The target is a DUF2845 domain-containing protein from Alphaproteobacteria.

Target sequence: MQITVVALMCHTLASIPQPVCREEIVVKDEMPMQACMLSQPAIADWKRRSIFSGDQWKVSRIKCVPGDYVVKGAI

Starting antibody Fv, with VH and VL each numbered sequentially: VH: QVQLVQSGAEVKKPGASVKVSCKASGYTFTIFTMSWVRQAPGQGLEWMGWIYPSDGETSYNQKLQGRVTMTTDTSTSTAYMELRSLRSDDTAVYYCARGGFFNPFTPMYWGQGTLVTVSS VL: DIVMTQSPDSLAVSLGERATINCKSSQSLYSSSYKMNALTWYQQKPGQPPKLLIYWAKYRKSGVPDRFSGSGSGTDFTLTISSLQAEDVAVYYCQSGLNEVQTFGQGTKLEIK

Predicted starting complex, target first:
């Protein structure tokens, strides 16, 4: 099925005590829901290969959404 | 929709090289493997290798004895496979194939194929 | 390398009947990370690229008819066509995607009896 994988990416700086978080679409693609529910290895690999590769970025949450997803802005 | 469009058929002499292109569209090019698989006439499927466009990481079938080089151009979303020192038994249809997000070593989408004929 | 062996090499099945194709791997295809088997089934018709039918041993790709199903685990896998249609005449391949080295079965030719 077509699933949108959404990561809540949080960024921390030593000079700013609260993390800044935003939703990112990791991918929309053909996959089983079970693979998305066990997504940690693939998300780690994706993070390493993306603009979020730095240690200041953390993956806070993953959403597995059948079909399309509208990204919410930074909070 | 994911689309993989390959360059046209080629006729080569033994000892020459061939470079096949595969233009990708409909997805984020850099986060998926691109594999190359060939099929000799009347034969099965043979994996040649894969490349990650994001960092150029590759793995090649050792049976090709270092004759293959895979590259990408991320500005044009195009993958390339070069096979050197061609032999008559390299006559085949050459496919590019995109891996899955959770199954990178499994072709999920295939190009239309490129016939490469090697004859003296 | 993981060796993939299909059986039979060819079979003929009457329209509307059940077709069964087997695939054996030389080592387990179970992924502990995903708790699924990295076994894939392709259909190939003459002059066409392979078409994905089943991935992770049992999941149908979107748009594949319900008559196609995959089963099995470890080293033994089965593709089943519950009611054969004329358009199902093709060569079927299994493939291992567990490791970076991809290997395909030799293929099974399916014909109408």
């Amino acid at each position: 099925m077509q699933i949108t994988v959404v990561a809540l990416m949080c960024h921390t700086l030593a000079s700013i005590p609260q993390p800044v978080c935003r939703e990112e679409i990791v991918v929309k693609d053909e996959m089983p829901m079970q693979a998305c529910m066990l997504s940690q290895p693939a998300i780690a690999d994706w993070k390493r290969r993306s603009i979020f590769s730095g240690d200041q970025w953390k993956v806070s949450r993953i959403k597995c959404v059948p079909g399309d997803y509208v990204v919410k802005g930074a909070i | 929709q994911v689309q993989l469009v390959q360059s046209g058929a080629e006729v080569k002499k033994p000892g020459a090289s061939v470079k096949v292109s595969c233009k990708a569209s409909g997805y984020t090019f850099t986060i998926f493997t691109m594999s190359w698989v060939r099929q000799a006439p009347g034969q099965g499927l043979e994996w040649m290798g894969w490349i990650y466009p994001s960092d150029g990481e590759t793995s090649y079938n050792q049976k090709l004895q270092g004759r293959v080089t895979m590259t990408t151009d991320t500005s044009t979303s195009t993958a390339y496979m070069e096979l050197r020192s061609l032999r008559s038994d390299d006559t085949a249809v050459y496919y590019c194939a995109r891996g899955g997000f959770f199954n990178p070593f499994t072709p999920m989408y295939w190009g239309q194929g490129t016939l490469v004929t090697v004859s003296s | 390398d993981i060796v993939m062996t299909q059986s039979p090499d060819s079979l003929a099945v009457s329209l509307g009947e059940r077709a069964t194709i087997n695939c054996k791997s030389s080592q387990s295809l179970y992924s502990s990370s995903y708790k699924m088997n990295a076994l894939t089934w392709y259909q190939q018709k003459p002059g066409q690229p392979p078409k994905l039918l089943i991935y992770w041993a049992k999941y149908r790709k979107s748009g594949v008819p319900d008559r196609f199903s995959g089963s099995g685990s470890g080293t033994d896998f089965t593709l089943t066509i519950s009611s054969l249609q004329a358009e199902d005449v093709a060569v079927y391949y299994c493939q291992s995607g567990l490791n970076e080295v991809q290997t395909f079965g030799q293929g099974t030719k399916l014909e109408i009896k």

Nothing here rests on a binding experiment: every structure and outcome is a computed prediction.

The first mutant has threonine in place of VL Ser33, a CDR-L1 residue that only grazes target Leu38. Predicted affinity increases. The threonine rests against target Pro41, so its extra methyl group probably adds a little nonpolar contact with that helix. This mutant becomes the parent sequence, on which further replacements are built and against which they are judged.

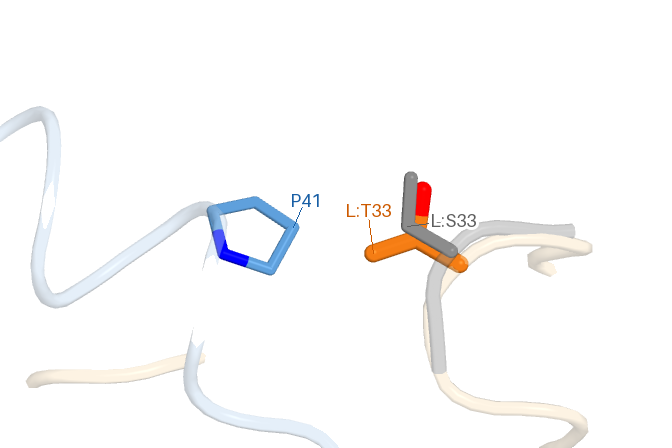
Threonine in place of VL Ser33 beside target Pro41, with the old side chain in gray, the new one in orange and the target in blue. Each close-up shows one of several predicted models, with close polar atoms joined by dashes; the text goes by what most predictions agree on, which may be fewer bonds.

Next comes asparagine in place of VH Ile31, which sits in CDR-H1 against target Val27 and Trp46. The change is predicted to be tolerated, without a gain, and isoleucine stays. Asparagine gives up those hydrophobic contacts for a hydrogen bond to the backbone of target Val26, apparently an even trade.

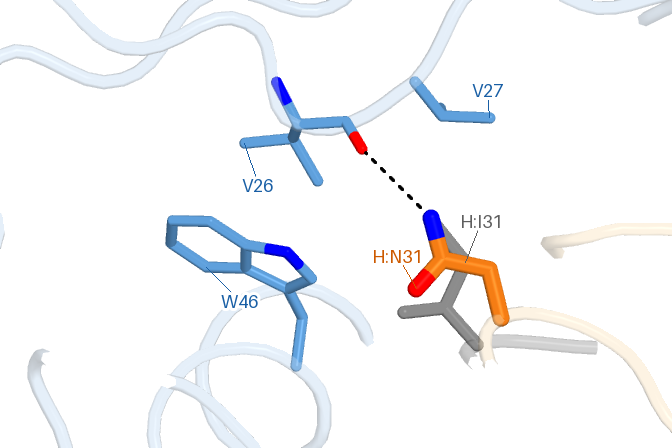
Asparagine in place of VH Ile31, with target Val26, Val27 and Trp46.

In CDR-L2, VL Ser62 hydrogen-bonds to target Glu30 through both its backbone and its side chain. With glycine in its place, the mutant ranks about the same and is not kept. Glycine hardly reaches Glu30, which suggests that these bonds contribute little overall.

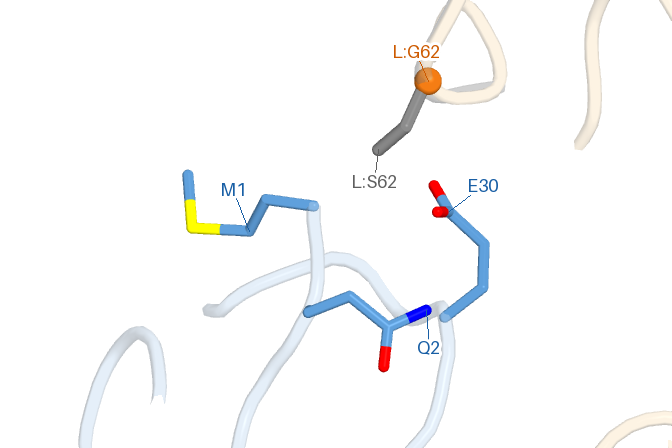
Glycine in place of VL Ser62, with target Met1, Gln2 and Glu30.

Tyrosine goes in place of VH Ser54, a CDR-H2 residue that touches and hydrogen-bonds to target Arg49. Predicted affinity holds steady, so the parent sequence stands. The new ring lies against Arg49 and VH Tyr52 gains a hydrogen bond to it, while VH Asp55 and Glu57 lose their salt bridges to it. The gains and losses may cancel.

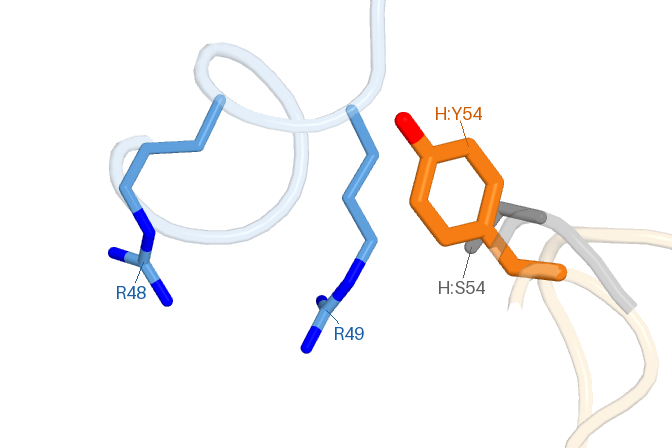
Tyrosine in place of VH Ser54, with target Arg48 and Arg49.

At the base of CDR-H3, VH Arg98 forms a salt bridge with target Asp29. Tyrosine in its place is predicted to be severely damaging, and arginine is retained. The tyrosine still hydrogen-bonds to Asp29, and the backbone of VH Phe101 gains a bond there too, so the contacts hardly explain so large a drop. One possibility is that a rigid, bulky ring fits poorly at the foot of the loop.

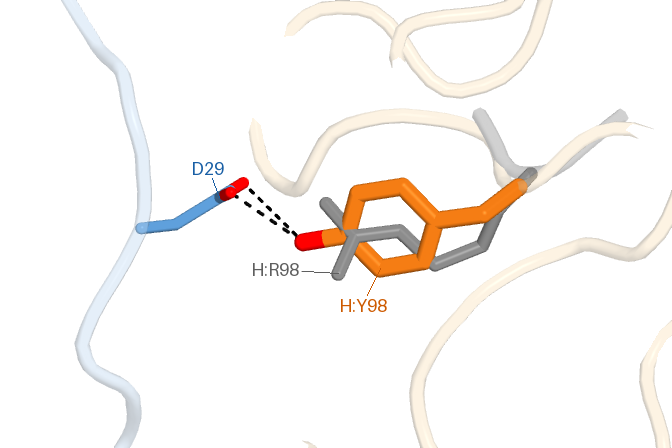
Tyrosine in place of VH Arg98, with target Asp29.

A double mutant has tyrosine in place of VH Phe102 and arginine in place of VL Lys61. The phenylalanine, in CDR-H3, nestles among target Met31, Ala35, Cys36, Ser39 and Ala42, while the lysine, in CDR-L2, touches target Glu30. The pair ranks worse and is dropped. Both new residues keep the old partners, and VH Tyr109 even gains a hydrogen bond to target Asp29. Putting a hydroxyl into a largely nonpolar patch could be costly, but the effects of the two replacements cannot be separated.

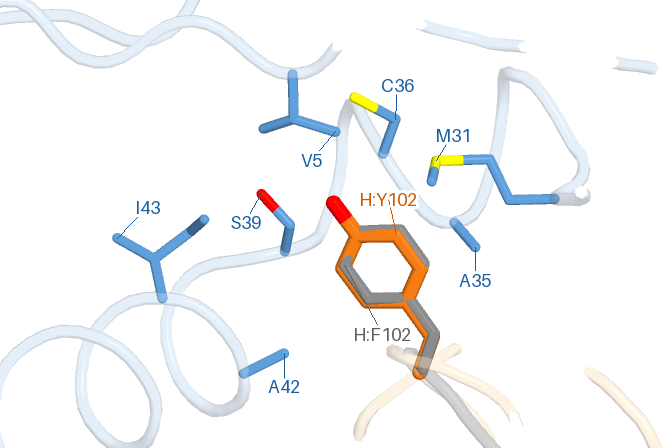
Tyrosine in place of VH Phe102, with target residues including Met31, Ala35, Cys36, Ser39 and Ala42.

Back in CDR-H2, arginine is tried in place of VH Tyr52, which leans on target Arg49. Predicted affinity increases, and VH Arg52 joins the parent sequence. The contacts do not account for this result. The new arginine still touches Arg49 but brings a like charge close to it, VH Glu57 loses its salt bridge to that residue, and VH Ile31 loses contact with target Trp46.

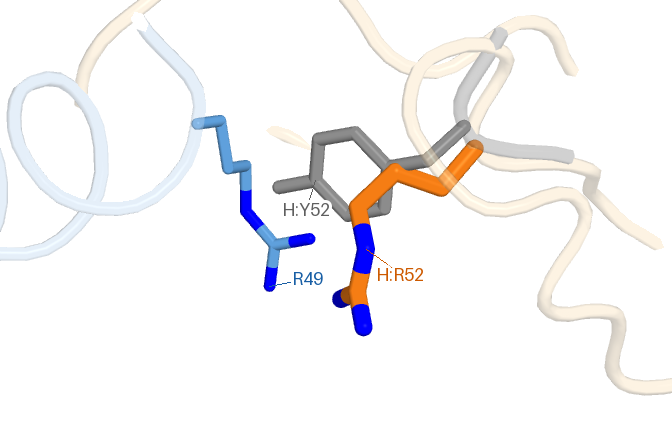
Arginine in place of VH Tyr52, with target Arg49.

Histidine in place of VH Phe32 is then paired with leucine in place of VH Phe102. The first ring, in CDR-H1, contacts target Val27 and Asp29, and the second covers target Met31, Ala35, Cys36, Ser39 and Ala42. The combination is predicted to be advantageous, and both replacements are carried forward.

Histidine keeps only the Asp29 contact, and leucine keeps Met31, Ala35 and Ser39. Nearby, VH Phe101 now touches target Asp29 and bonds to it through its own backbone, and VH Ile31 regains target Trp46. On the other side, VL Tyr34 and Lys35 lose their backbone bonds to target Gln34, and VL Met36 leaves target Pro32. The smaller side chains may let CDR-H3 settle more favorably, though neither replacement can be credited alone.

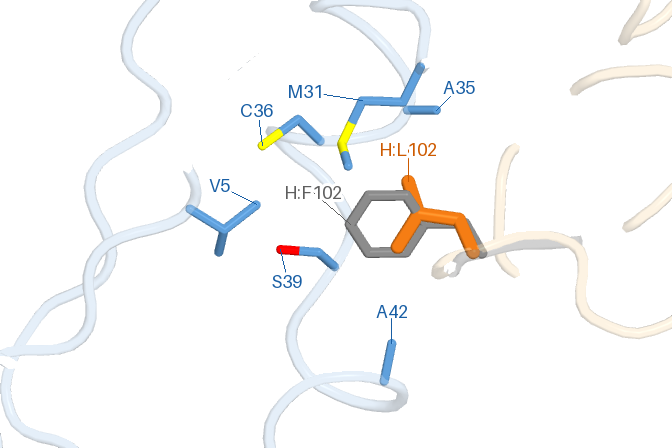
Leucine in place of VH Phe102, with target residues including Met31, Ala35, Cys36, Ser39 and Ala42.

Two CDR-L2 replacements come together: aspartate in place of VL Trp56, which lies against target Pro32, and asparagine in place of VL Ser62, the hydrogen-bond partner of target Glu30. Predicted affinity decreases, and neither is adopted. Aspartate scarcely reaches the proline, and asparagine retains only the backbone bond to Glu30. Since glycine is tolerated at VL position 62, the likelier cause is the loss of tryptophan, whose flat face suits a proline ring.

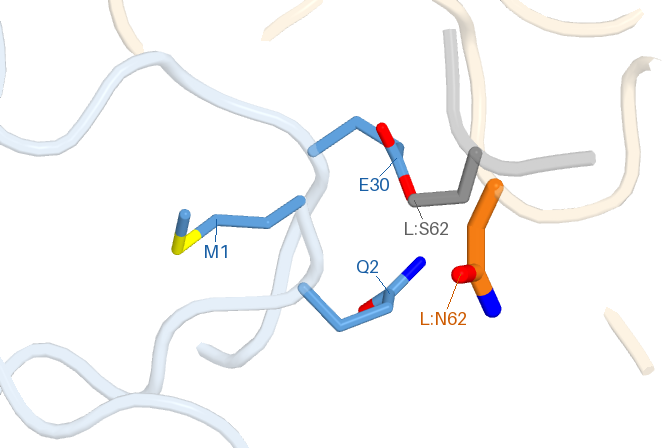
Asparagine in place of VL Ser62, with target Met1, Gln2 and Glu30.

Another mutant carries alanine in place of VH Ser54, which in the current parent sequence touches target Arg49 without a hydrogen bond. It ranks level with the parent sequence, and serine remains. Alanine makes the same contact, so the hydroxyl seems dispensable.

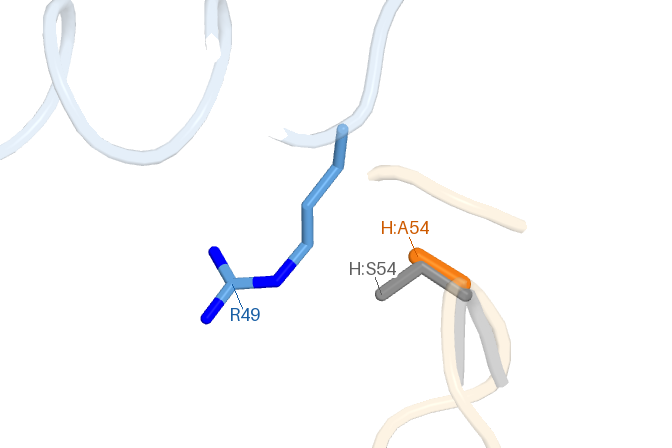
Alanine in place of VH Ser54, with target Arg49.

Lysine in place of VL Tyr55 is combined with phenylalanine in place of VL Ser62. The tyrosine, a framework residue, spans target Glu30, Met31 and Pro32 and hydrogen-bonds to Glu30 and the Met31 backbone; the serine also bonds to Glu30. This mutant is predicted to be damaging and is set aside. Lysine forms a salt bridge with Glu30 but misses Met31 and Pro32, and phenylalanine keeps just the backbone bond. VH Met108 also loses target Glu30, and VH Tyr109 its bond to target Gln2. A charge pair may be a poor substitute for the tyrosine's broad fit, although the bulky phenylalanine could share the blame.

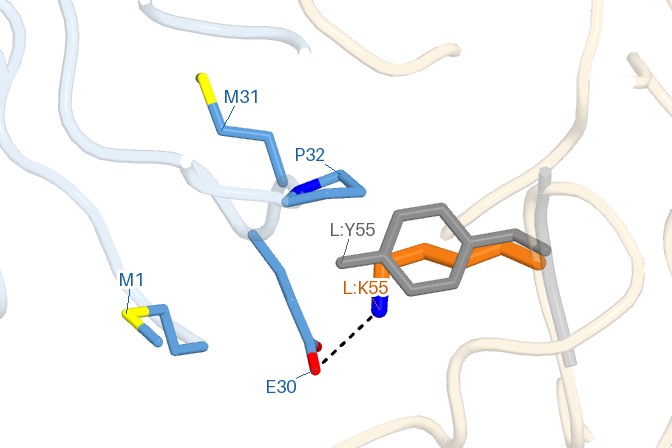
Lysine in place of VL Tyr55, with target Met1, Glu30, Met31 and Pro32.

Threonine is tested in place of VH Leu102, which contacts target Met31, Ala35 and Ser39. Predicted affinity is essentially unchanged, and leucine stays. Of those partners, threonine reaches only Ala35. VH Phe101 loses target Asp29 and Trp46 but picks up target Val5, while VL Lys35 and Met36 regain contact with target Gln34. Such shifts may compensate for the smaller side chain.

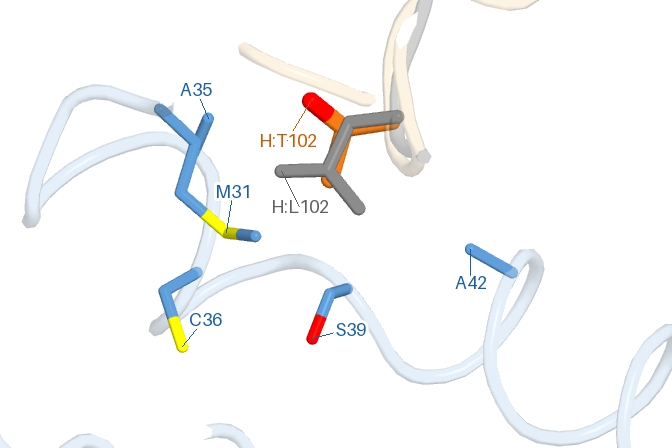
Threonine in place of VH Leu102, with target Met31, Ala35, Cys36, Ser39 and Ala42.

The next mutant has tyrosine in place of VH Asp55, which forms a salt bridge from CDR-H2 to target Arg49, and phenylalanine in place of VH Tyr109, which hydrogen-bonds from CDR-H3 to target Gln2. Together they are predicted to be tolerated, leaving the parent sequence as it is. The new tyrosine lies along Arg49 and bonds to the backbone of target Arg48, while the phenylalanine merely brushes target Asp29. Salt bridges appear from VH Arg52 to target Asp45 and from VH Glu57 to target Arg49, plausibly offsetting the losses.

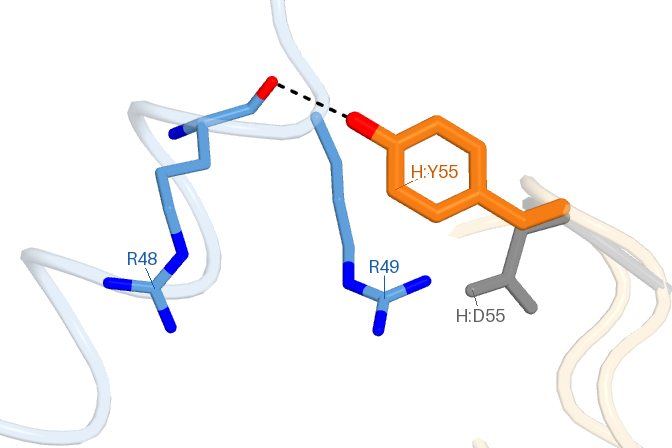
Tyrosine in place of VH Asp55, with target Arg48 and Arg49.

Serine in place of VH Asp55 changes that same salt-bridge partner of target Arg49 on its own. The mutant ranks neither better nor worse and is not taken up. Serine has no lasting contact with the target, so the bridge seems to be worth little, as is common for charge pairs exposed to water.

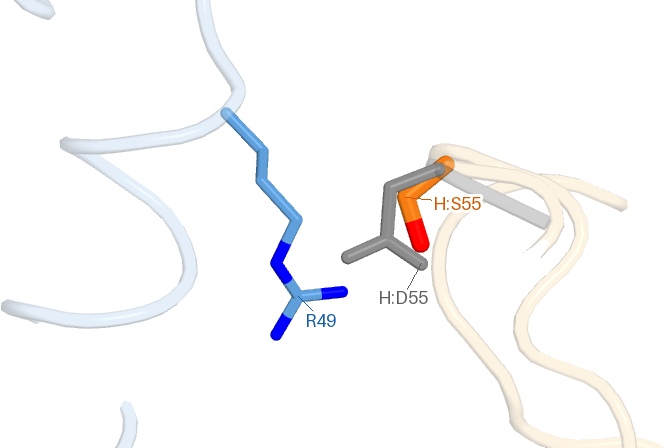
Serine in place of VH Asp55, with target Arg49.

Asparagine now goes in place of VH Arg98, still paired with target Asp29. There is no appreciable change in predicted affinity, and arginine is kept. Asparagine makes no stable target contact, while VL Tyr59 gains some contact with target Gln34. This salt bridge also looks dispensable, which points to bulk or shape as the trouble with tyrosine here, although that replacement was made in an earlier parent sequence.

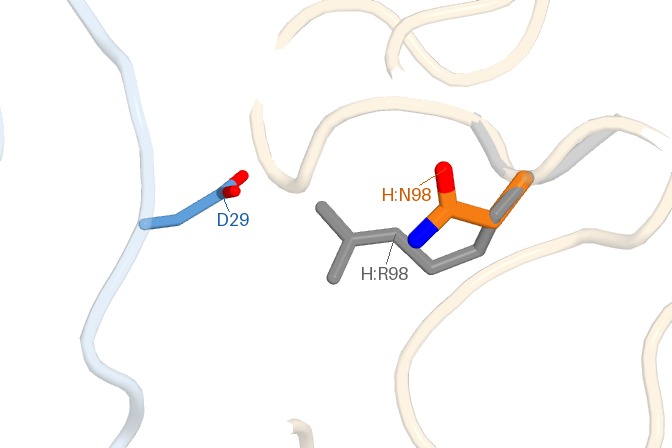
Asparagine in place of VH Arg98, with target Asp29.

In CDR-L1, leucine is put in place of VL Met36, which touches target Ala35. The replacement is predicted to be neutral and is not carried forward. Leucine contacts target Gln34 instead, probably exchanging one modest contact for another.

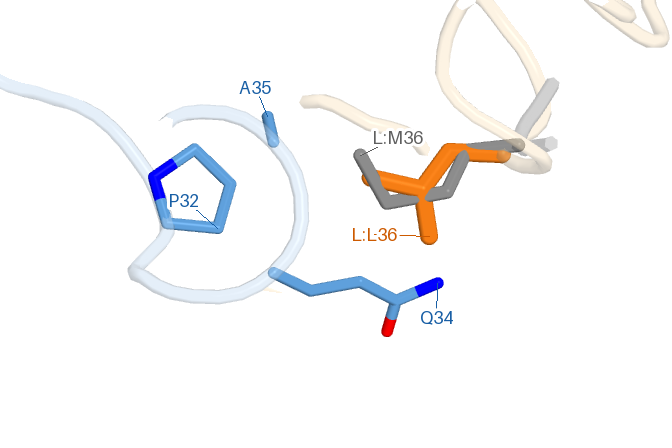
Leucine in place of VL Met36, with target Pro32, Gln34 and Ala35.

Asparagine in place of VL Ser62 returns as a single replacement, with the serine again bonded to target Glu30 by backbone and side chain. It ranks about even with the parent sequence, which is retained. Only the backbone bond survives, confirming that the hydroxyl matters little in the model. The earlier double mutant shares this parent sequence, so its drop in predicted affinity points to aspartate in place of VL Trp56.

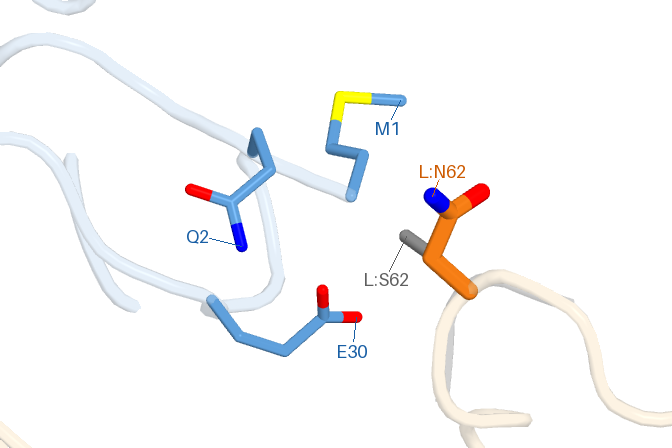
Asparagine in place of VL Ser62, with target Met1, Gln2 and Glu30.

The best design overall has threonine in place of VL Ser33, histidine in place of VH Phe32, arginine in place of VH Tyr52 and leucine in place of VH Phe102. It ranks far better than the starting antibody, and its interface is predicted with confidence.

Final sequence: VH: QVQLVQSGAEVKKPGASVKVSCKASGYTFTIHTMSWVRQAPGQGLEWMGWIRPSDGETSYNQKLQGRVTMTTDTSTSTAYMELRSLRSDDTAVYYCARGGFLNPFTPMYWGQGTLVTVSS VL: DIVMTQSPDSLAVSLGERATINCKSSQSLYSSTYKMNALTWYQQKPGQPPKLLIYWAKYRKSGVPDRFSGSGSGTDFTLTISSLQAEDVAVYYCQSGLNEVQTFGQGTKLEIK

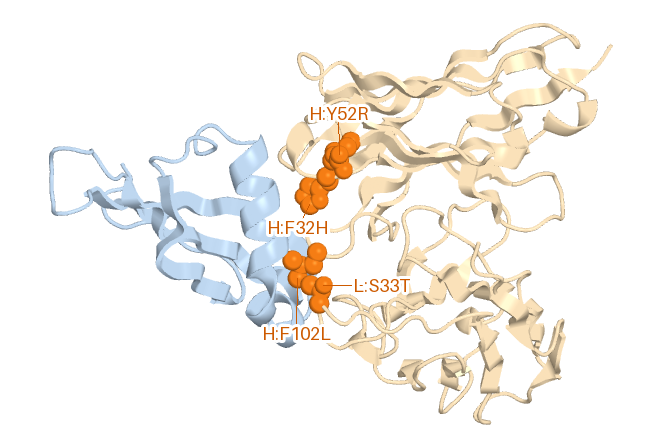
The whole final complex, with the target in pale blue, the binder in pale orange and the side chains that differ from the start as orange spheres.

For this target, the predictions favor a binder that covers the strand residues from Val26 to Met31, the adjoining Pro32 and the helical face beyond it with well-fitting nonpolar side chains. VH Phe101 is central in the model, touching target Val26, Val27, Asp29, Met31, Ala42, Ile43 and Trp46, though no replacement tests it. Beside it, VH position 102 does well with leucine or threonine when histidine occupies VH position 32. Around target Glu30 to Pro32, the results favor keeping the aromatic VL Trp56 and, less certainly, VL Tyr55. Threonine is preferred to serine at VL position 33, although its contact with target Pro41 does not persist in the final model, and arginine is preferred to tyrosine at VH position 52 for reasons the contacts leave open.

Several polar contacts are more forgiving: VH positions 54 and 55 accept small or aromatic residues, VL position 62 accepts glycine or asparagine, and VH position 98 accepts asparagine as well as arginine. The predictions argue most strongly against tyrosine at VH position 98, and also against aspartate at VL position 56. They likewise disfavor two pairs: lysine at VL position 55 with phenylalanine at VL position 62, and tyrosine at VH position 102 with arginine at VL position 61.